# Side-chain edits to a minibinder against a bacterial Ig-like domain-containing protein

The target is a bacterial Ig-like domain-containing protein.

Target sequence: MKTIKEVTNNTAILRFVEHNNKKFKLTYDNRNGTPLGFDYRFQAEILKDDVWKTIAGKNDIEFKEISYVSDKPRLLEDSKRFFKMMEEHISLMY

Starting binder: NKNKILTLKEKLAIIKEFKKRKKEAIKEVKKVTKDKEQKAIAIRFITQGYDSLSKEVLKVPTLASIEKDLGQLKFERNIKKIIKKLKEKS

Predicted starting complex, target first:
Amino acid sequence: MKTIKEVTNNTAILRFVEHNNKKFKLTYDNRNGTPLGFDYRFQAEILKDDVWKTIAGKNDIEFKEISYVSDKPRLLEDSKRFFKMMEEHISLMY
Amino acid sequence: NKNKILTLKEKLAIIKEFKKRKKEAIKEVKKVTKDKEQKAIAIRFITQGYDSLSKEVLKVPTLASIEKDLGQLKFERNIKKIIKKLKEKS
């Protein structure tokens, strides 16, 4: 699995990866909020027909984020844990 | 009727079935691959998912909520895909 790039956008860290000739976008965005449905703050998407399509969320990998904090080093470490878990999931599924 | 409200007895039976399916899925992973790293990742995925489902069954009212809201159907589809991919790589 090859990381193409990593982008910080406001409160989000986005990691673009390539695996088996498929492109994925992984989103870690531990912003304040309590979602009622699917939590798009923590997801993986696959690029299909020029459209990003959600393939997994935090519940699919049993990820539980730290409580929202303004502590950037803690958020960075939590994001590394999320990306590792989601990349392992992608490596099994694709 | 998947919208029928489940009794405690019925929920405990579902938890017992998930424990059985966990053991069966882990056994199948061990059978289909010798890759130690992928085996460990797959076993962790299966274990965490069924353990989480077993905890959450008591908190929701119906089979429909277990299947969709807890994501049981998607999780079991993912197990099947993982096992298929492990067979292809072995």
């Amino acid at each position: 699995m090859k990381t193409i790039k990593e982008v910080t956008n406001n409160t989000a860290i986005l990691r673009f990866v390539e695996h088996n000739n498929k492109k994925f976008k992984l989103t870690y965005d531990n912003r304040n909020g309590t979602p009622l449905g699917f939590d798009y703050r923590f997801q993986a998407e696959i690029l299909k027909d020029d459209v990003w399509k959600t393939i997994a969320g935090k519940n699919d990998i049993e990820f539980k984020e730290i409580s929202y904090v303004s502590d950037k080093p803690r958020l960075l470490e939590d994001s590394k844990r999320f990306f590792k878990m989601m990349e392992e999931h992608i490596s099994l599924m694709y | 009727n998947k919208n029928k409200i489940l009794t405690l007895k019925e929920k405990l039976a579902i938890i017992k079935e998930f424990k059985k399916r966990k053991k069966e899925a882990i056994k199948e992973v061990k059978k289909v691959t010798k890759d130690k790293e992928q085996k460990a990742i797959a076993i962790r995925f299966i274990t965490q998912g069924y353990d989480s489902l077993s905890k959450e069954v008591l908190k929701v009212p119906t089979l429909a909520s277990i299947e969709k809201d807890l994501g049981q159907l998607k999780f079991e589809r993912n197990i099947k895909k993982i096992i298929k991919k492990l067979k292809e790589k072995s």

Every structure here, and every verdict on whether an edit strengthens, weakens or preserves binding, is computed rather than measured.

## Round 1: I41V

The predicted effect of I41V on binding is strongly detrimental, so the starting binder remains the working design. I41, on the binder's helix 2, rests against target E88 and L92. Valine is one carbon shorter and might fit less snugly, but the variant has no reliable pose to explain so large a drop.

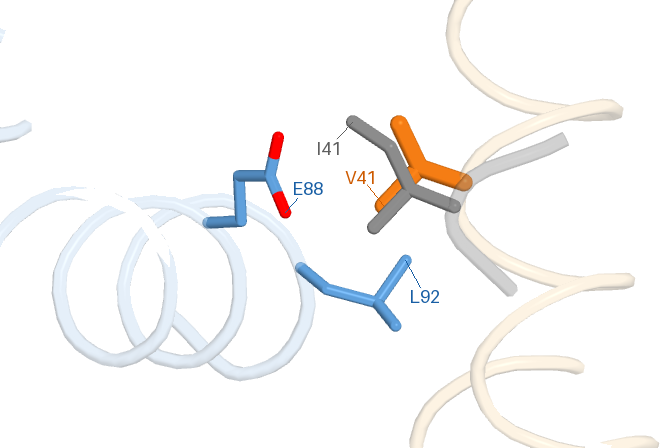
I41V beside target E88 and L92, with the old side chain gray, the new one orange and target residues blue. The close-ups each come from a single predicted structure, whose polar contacts are dashed; only those that persist from model to model count as bonds in the text.

## Round 2: A42M

Compared with the working design, the A42M variant is predicted to bind far worse. Binder A42, also on helix 2, touches target L92 with just a methyl group for a side chain. Methionine may be too bulky for that space, though its placement is too uncertain to confirm a clash.

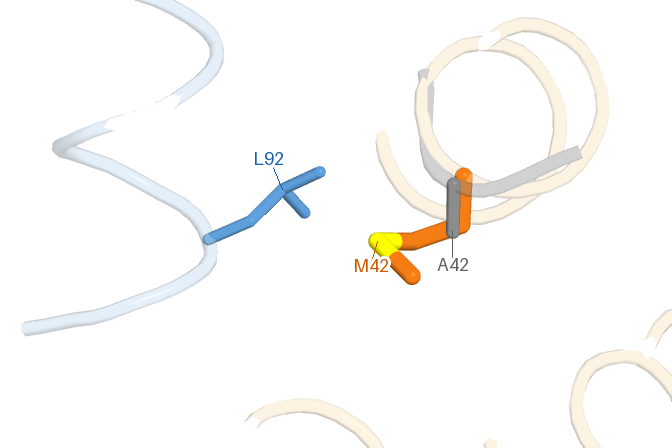
A42M near target L92, with the variant laid onto the working design's pose.

## Round 3: I82H

According to the prediction, I82H makes the binder much worse at holding the target. I82, on the binder's helix 3, lies against target L92 and M93. No dependable pose emerges, but a polar ring is plausibly a poor partner for these hydrophobic side chains.

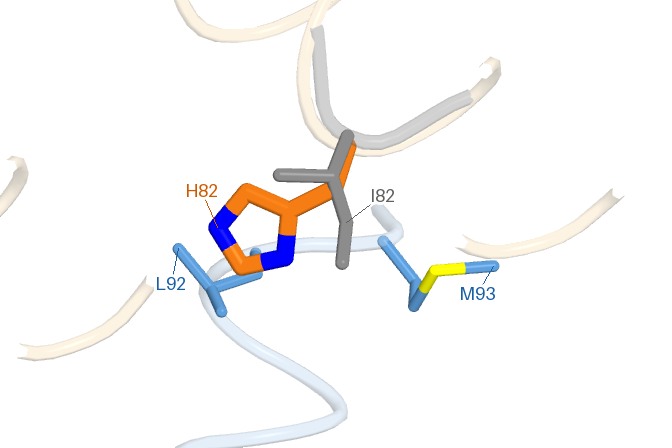
I82H near target L92 and M93, with the variant overlaid on the working design's pose.

## Round 4: Q38M + I41S

After Q38M + I41S, predicted binding is on par with that of the working design, which stays unchanged. On helix 2, binder Q38 only grazes target S91 and L92, whereas M38 settles against L92. Binder S41 still touches target E88 and L92 and adds a hydrogen bond to E88.

Elsewhere, binder K85 gains hydrogen bonds to the target backbone at S91 and Y94, while binder K89 loses its bond to target S91 and binder A42 leaves target L92. Gains and losses may cancel. M38 could be compensating for the small serine, but neither edit is tested alone.

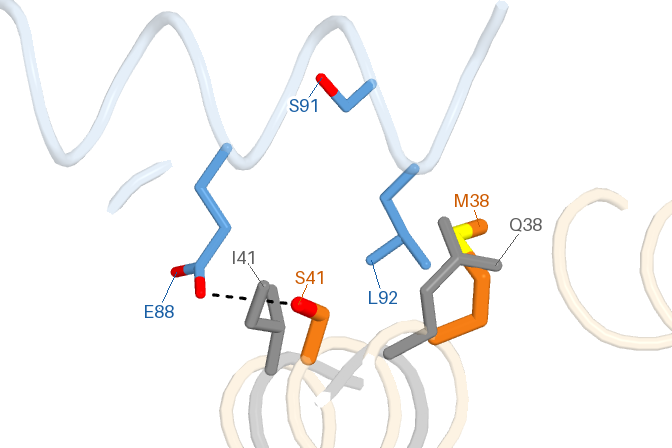
Q38M + I41S with target E88, S91 and L92.

## Round 5: A42I + F45Y

A42I + F45Y is a probable impairment of predicted binding. In the working design's helix 2, A42 meets target L92 and F45 leans on target H89. The edits add branching and a hydroxyl, respectively. Either could crowd the interface, but the variant cannot be placed reliably and the blame cannot be divided.

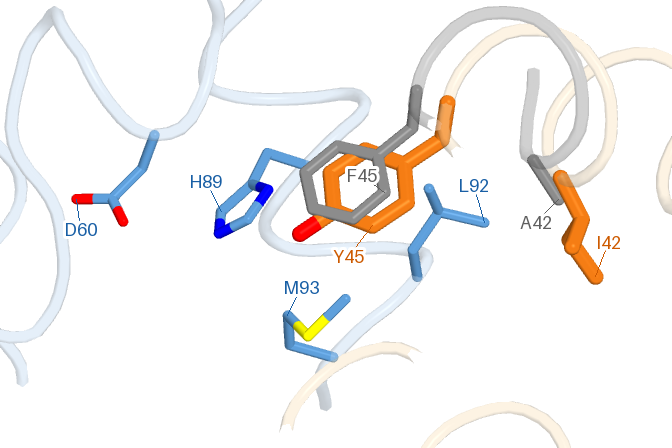
A42I + F45Y with target D60, H89, L92 and M93.

## Round 6: I41N + I82Y

Our model estimates that I41N + I82Y greatly diminishes binding. Both binder isoleucines contact target L92, from different helices. Asparagine is polar and tyrosine much larger, so the fit around that leucine may suffer, although there is no trustworthy pose to check.

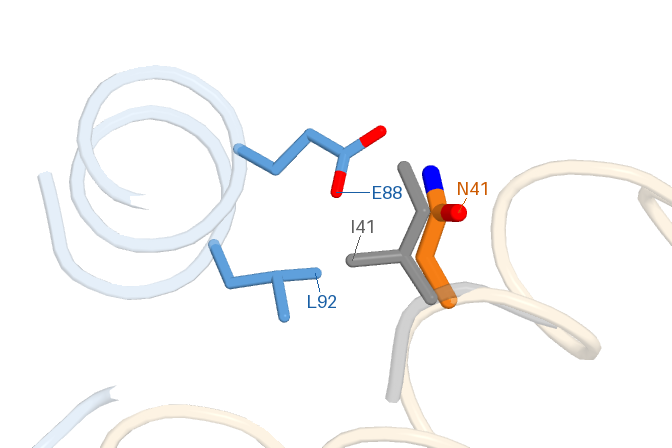
I41N near target E88 and L92, with the variant superimposed on the working design's pose.

## Round 7: F45S + N78Q

The computed effect of F45S + N78Q on binding is detrimental. Serine removes the binder ring that sits against target H89, while glutamine lengthens the helix 3 side chain touching target M93. Lost aromatic packing is a reasonable guess, but the edits come together and the resulting pose is uncertain.

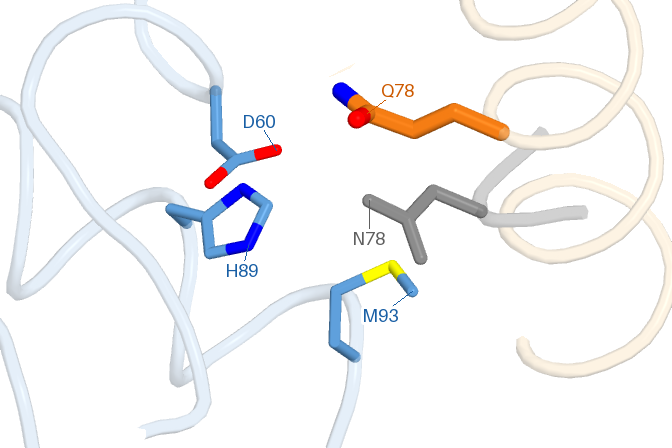
N78Q with target D60, H89 and M93.

## Round 8: F75L + K81I

Set against the working design, the F75L + K81I variant is predicted to bind about equally well, and it is not carried forward. Both positions are on the binder's helix 3. Neither F75 nor L75 keeps up a contact with the target. Binder I81 touches target M93 as K81 does, which suggests that lysine's hydrocarbon stem matters more here than its charge.

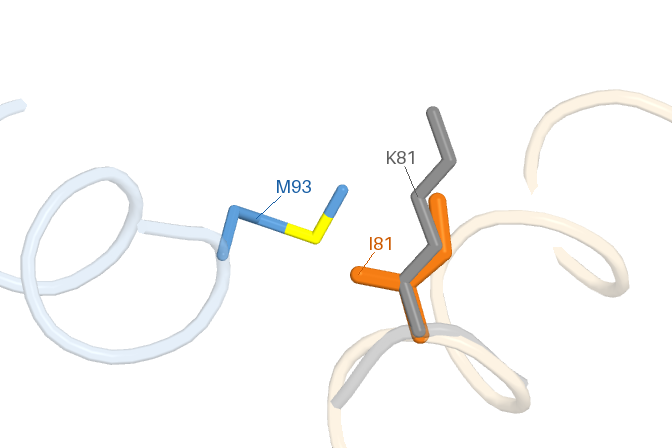
K81I beside target M93.

## Round 9: I41K + N78R

The prediction is that I41K + N78R leaves the binder far less able to hold the target. Long, positive side chains replace binder I41, next to target E88 and L92, and binder N78, next to target M93. Lysine might seem a good partner for that glutamate, but no credible complex forms in the model. Burying charge beside hydrophobic residues is one possible cost.

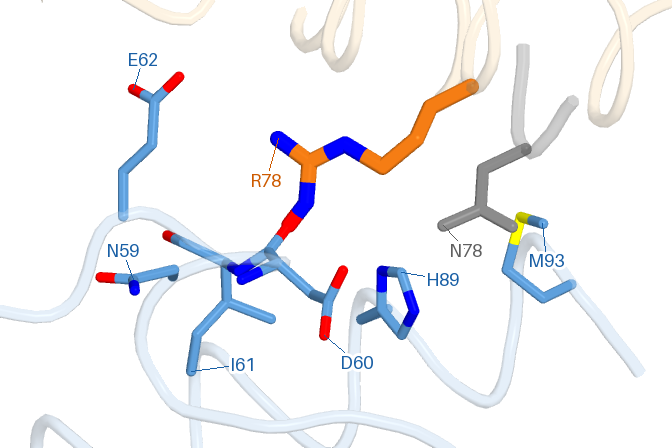
N78R with target N59, D60, I61, E62, H89 and M93.

## Round 10: I82L + K85M

With I82L + K85M, modelled binding is far worse than that of the working design. On helix 3, binder I82 contacts target L92 and M93, and binder K85 lies along target M93 and Y94. Leucine moves a branch point, and methionine drops a charge while keeping a long chain. Both look mild, and without a settled pose the contacts do not explain the loss.

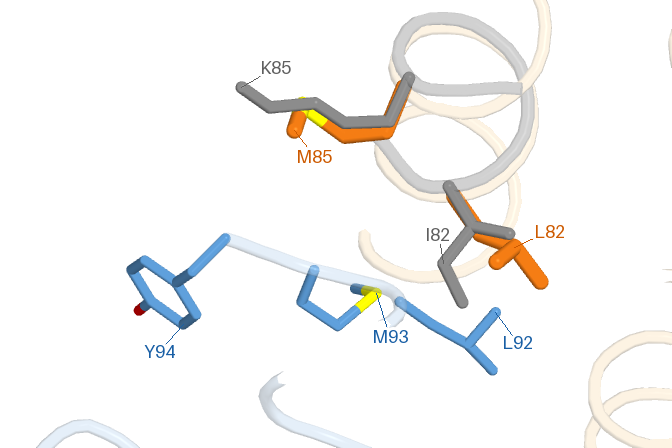
I82L + K85M with target L92, M93 and Y94.

## Round 11: I41V + F45M

I41V + F45M is, by prediction, a severe impairment. The edits alter the binder's contacts with target E88 and L92 and with target H89, and the new arrangement is unresolved. I41V alone is already very damaging in round 1, so this says little about methionine at binder position 45.

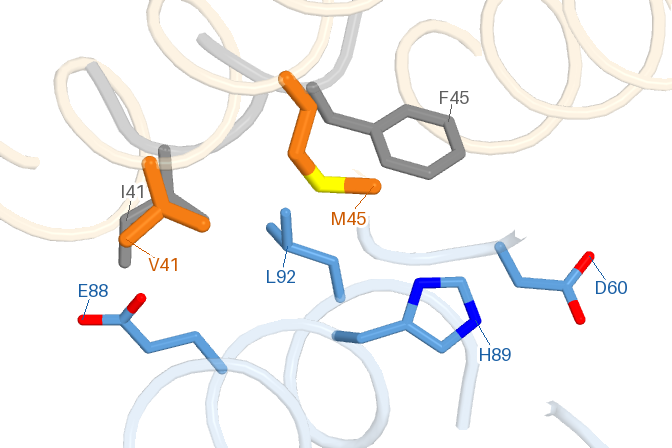
I41V + F45M with target D60, E88, H89 and L92.

## Round 12: Q48Y + S52D

Our model estimates that Q48Y + S52D leaves binding about the same, and neither edit is kept. On helix 2, binder Q48 brushes target I61 and E62, whereas Y48 finds no lasting partner. Binder S52 hydrogen-bonds to target E62, but D52, whose charge would tend to repel glutamate, only skims target K64.

The pose also shifts. Binder F45 moves from target H89 to target I61 and E62, and binder Q38 comes to rest on target L92. Binder A42 and N78 lose target L92 and M93, respectively. A similar outcome can therefore hide a rearranged interface.

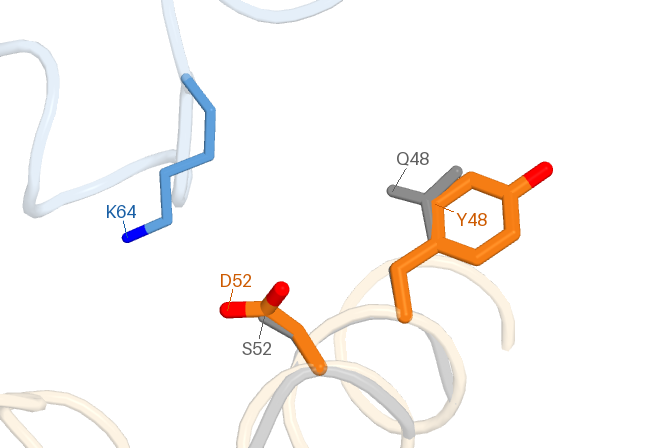
Q48Y + S52D near target K64, with the old binder laid onto the new pose.

## Round 13: Q48H

The expected effect of Q48H on binding is strongly detrimental. Binder Q48 has only glancing contact with target I61 and E62, and the histidine variant gives no reliable pose. Those contacts do not explain the drop, and ring bulk alone seems unlikely to, since tyrosine is tolerated alongside S52D.

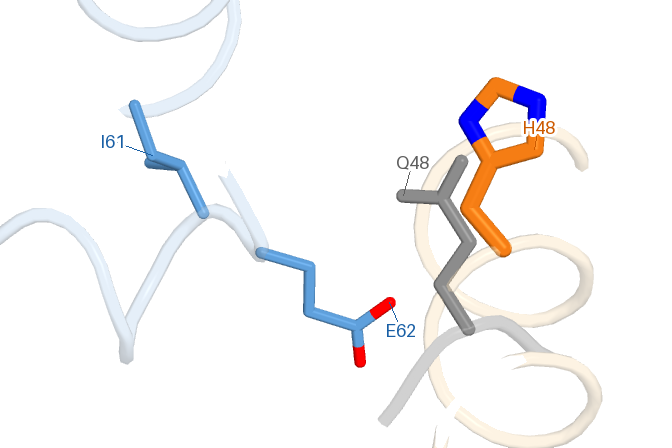
Q48H beside target I61 and E62.

## Round 14: K89R

Weighed against the working design, the K89R variant is predicted to bind far better, and it becomes the new working design. Binder K89, at the end of helix 3, hydrogen-bonds to the backbone of target S91. R89 keeps that bond and also reaches the backbone of target L92 and Y94.

A target helix ends here, and such ends typically leave carbonyl oxygens free. Arginine's broad guanidinium group can donate hydrogen bonds across a wider span than lysine's amine, which probably accounts for the gain.

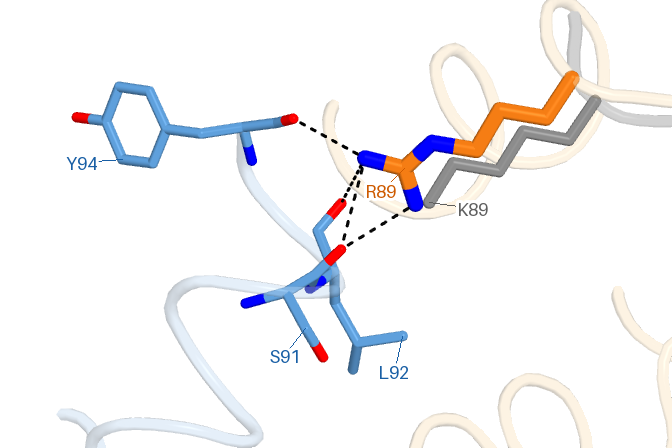
K89R with target S91, L92 and Y94.

## Round 15: Q48R + K81I

According to the prediction, Q48R + K81I makes the binder better at holding the target, and both edits join K89R in the working design. Where binder Q48 just grazes target I61, R48 hydrogen-bonds to the backbone of target E62 and lies against target E62 and M85. Binder I81 preserves the contact with target M93, and binder Q38 gains a hydrogen bond to target S91.

Arginine's reach and charge plausibly suit this acidic stretch. The neutral result for K81I with F75L also points toward R48, but no variant isolates it.

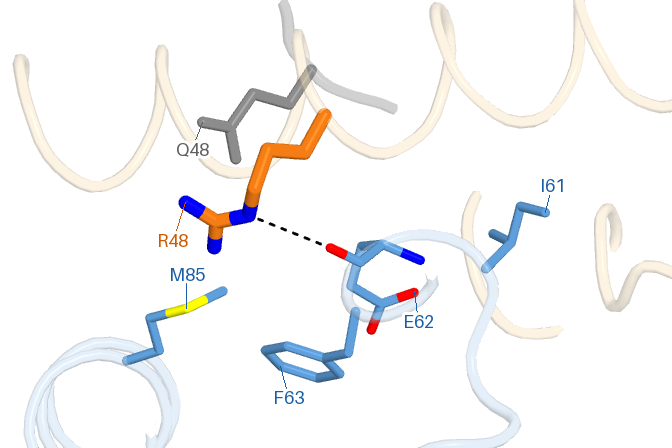
Q48R with target I61, E62, F63 and M85.

## Round 16: I41M + G71M

After I41M + G71M, predicted binding is better than that of the working design, and both edits are kept. Binder M41 touches target E88 and L92 as isoleucine does, perhaps fitting more easily because it is flexible and unbranched. On helix 3, binder G71 has marginal contact with target I61, and M71 is similarly marginal at target N59.

Binder R48 moves its hydrogen bond from the backbone of target E62 to that of I61. Binder S52 now hydrogen-bonds to and rests on target E62, while binder F45 loses contact with that residue and binder A42 leaves target L92. The gain cannot be assigned to either edit alone.

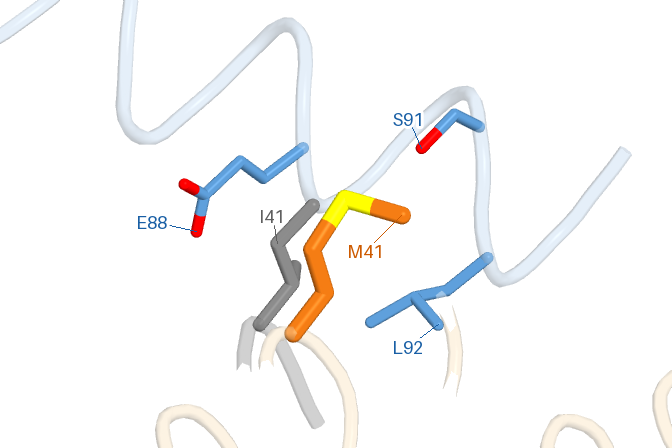
I41M with target E88, S91 and L92.

## What the predictions favor

The best design overall carries I41M + Q48R + G71M + K81I + K89R. It is predicted to bind far better than the start, and its interface is modelled with confidence.

Final binder: NKNKILTLKEKLAIIKEFKKRKKEAIKEVKKVTKDKEQKAMAIRFITRGYDSLSKEVLKVPTLASIEKDLMQLKFERNIKIIIKKLKERS

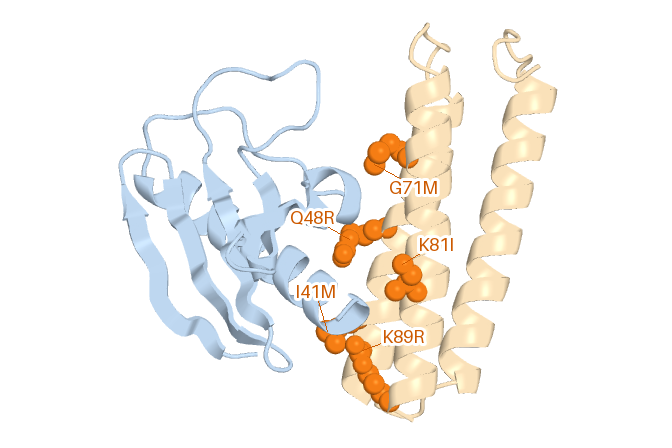
The final complex, with the target pale blue, the binder pale orange and side chains that differ from the start as orange spheres.

The predictions favor a closely fitted, largely hydrophobic surface over target L92 and M93. Binder M41 and I82 cover the leucine, and binder N78, I81, I82 and K85 surround the methionine. Nearby, the aromatic binder F45 meets target H89.

Around that center, they favor positive charges and hydrogen-bond donors. Binder R44 and K74, neither of them varied, form salt bridges with target E88 and D60, respectively. Binder R48 and S52 engage the target's I61–E62 stretch. The clearest single preference is arginine at binder position 89, bonding to the backbone where the target helix ends.

In the binder, the predictions argue against valine at 41, methionine at 42 and histidine at 48 or 82. Every variant that replaces F45, N78 or I82 also fares worse, though mostly in paired edits. Even a conservative swap near target L92 deserves caution, since shape appears to matter there as well as hydrophobicity.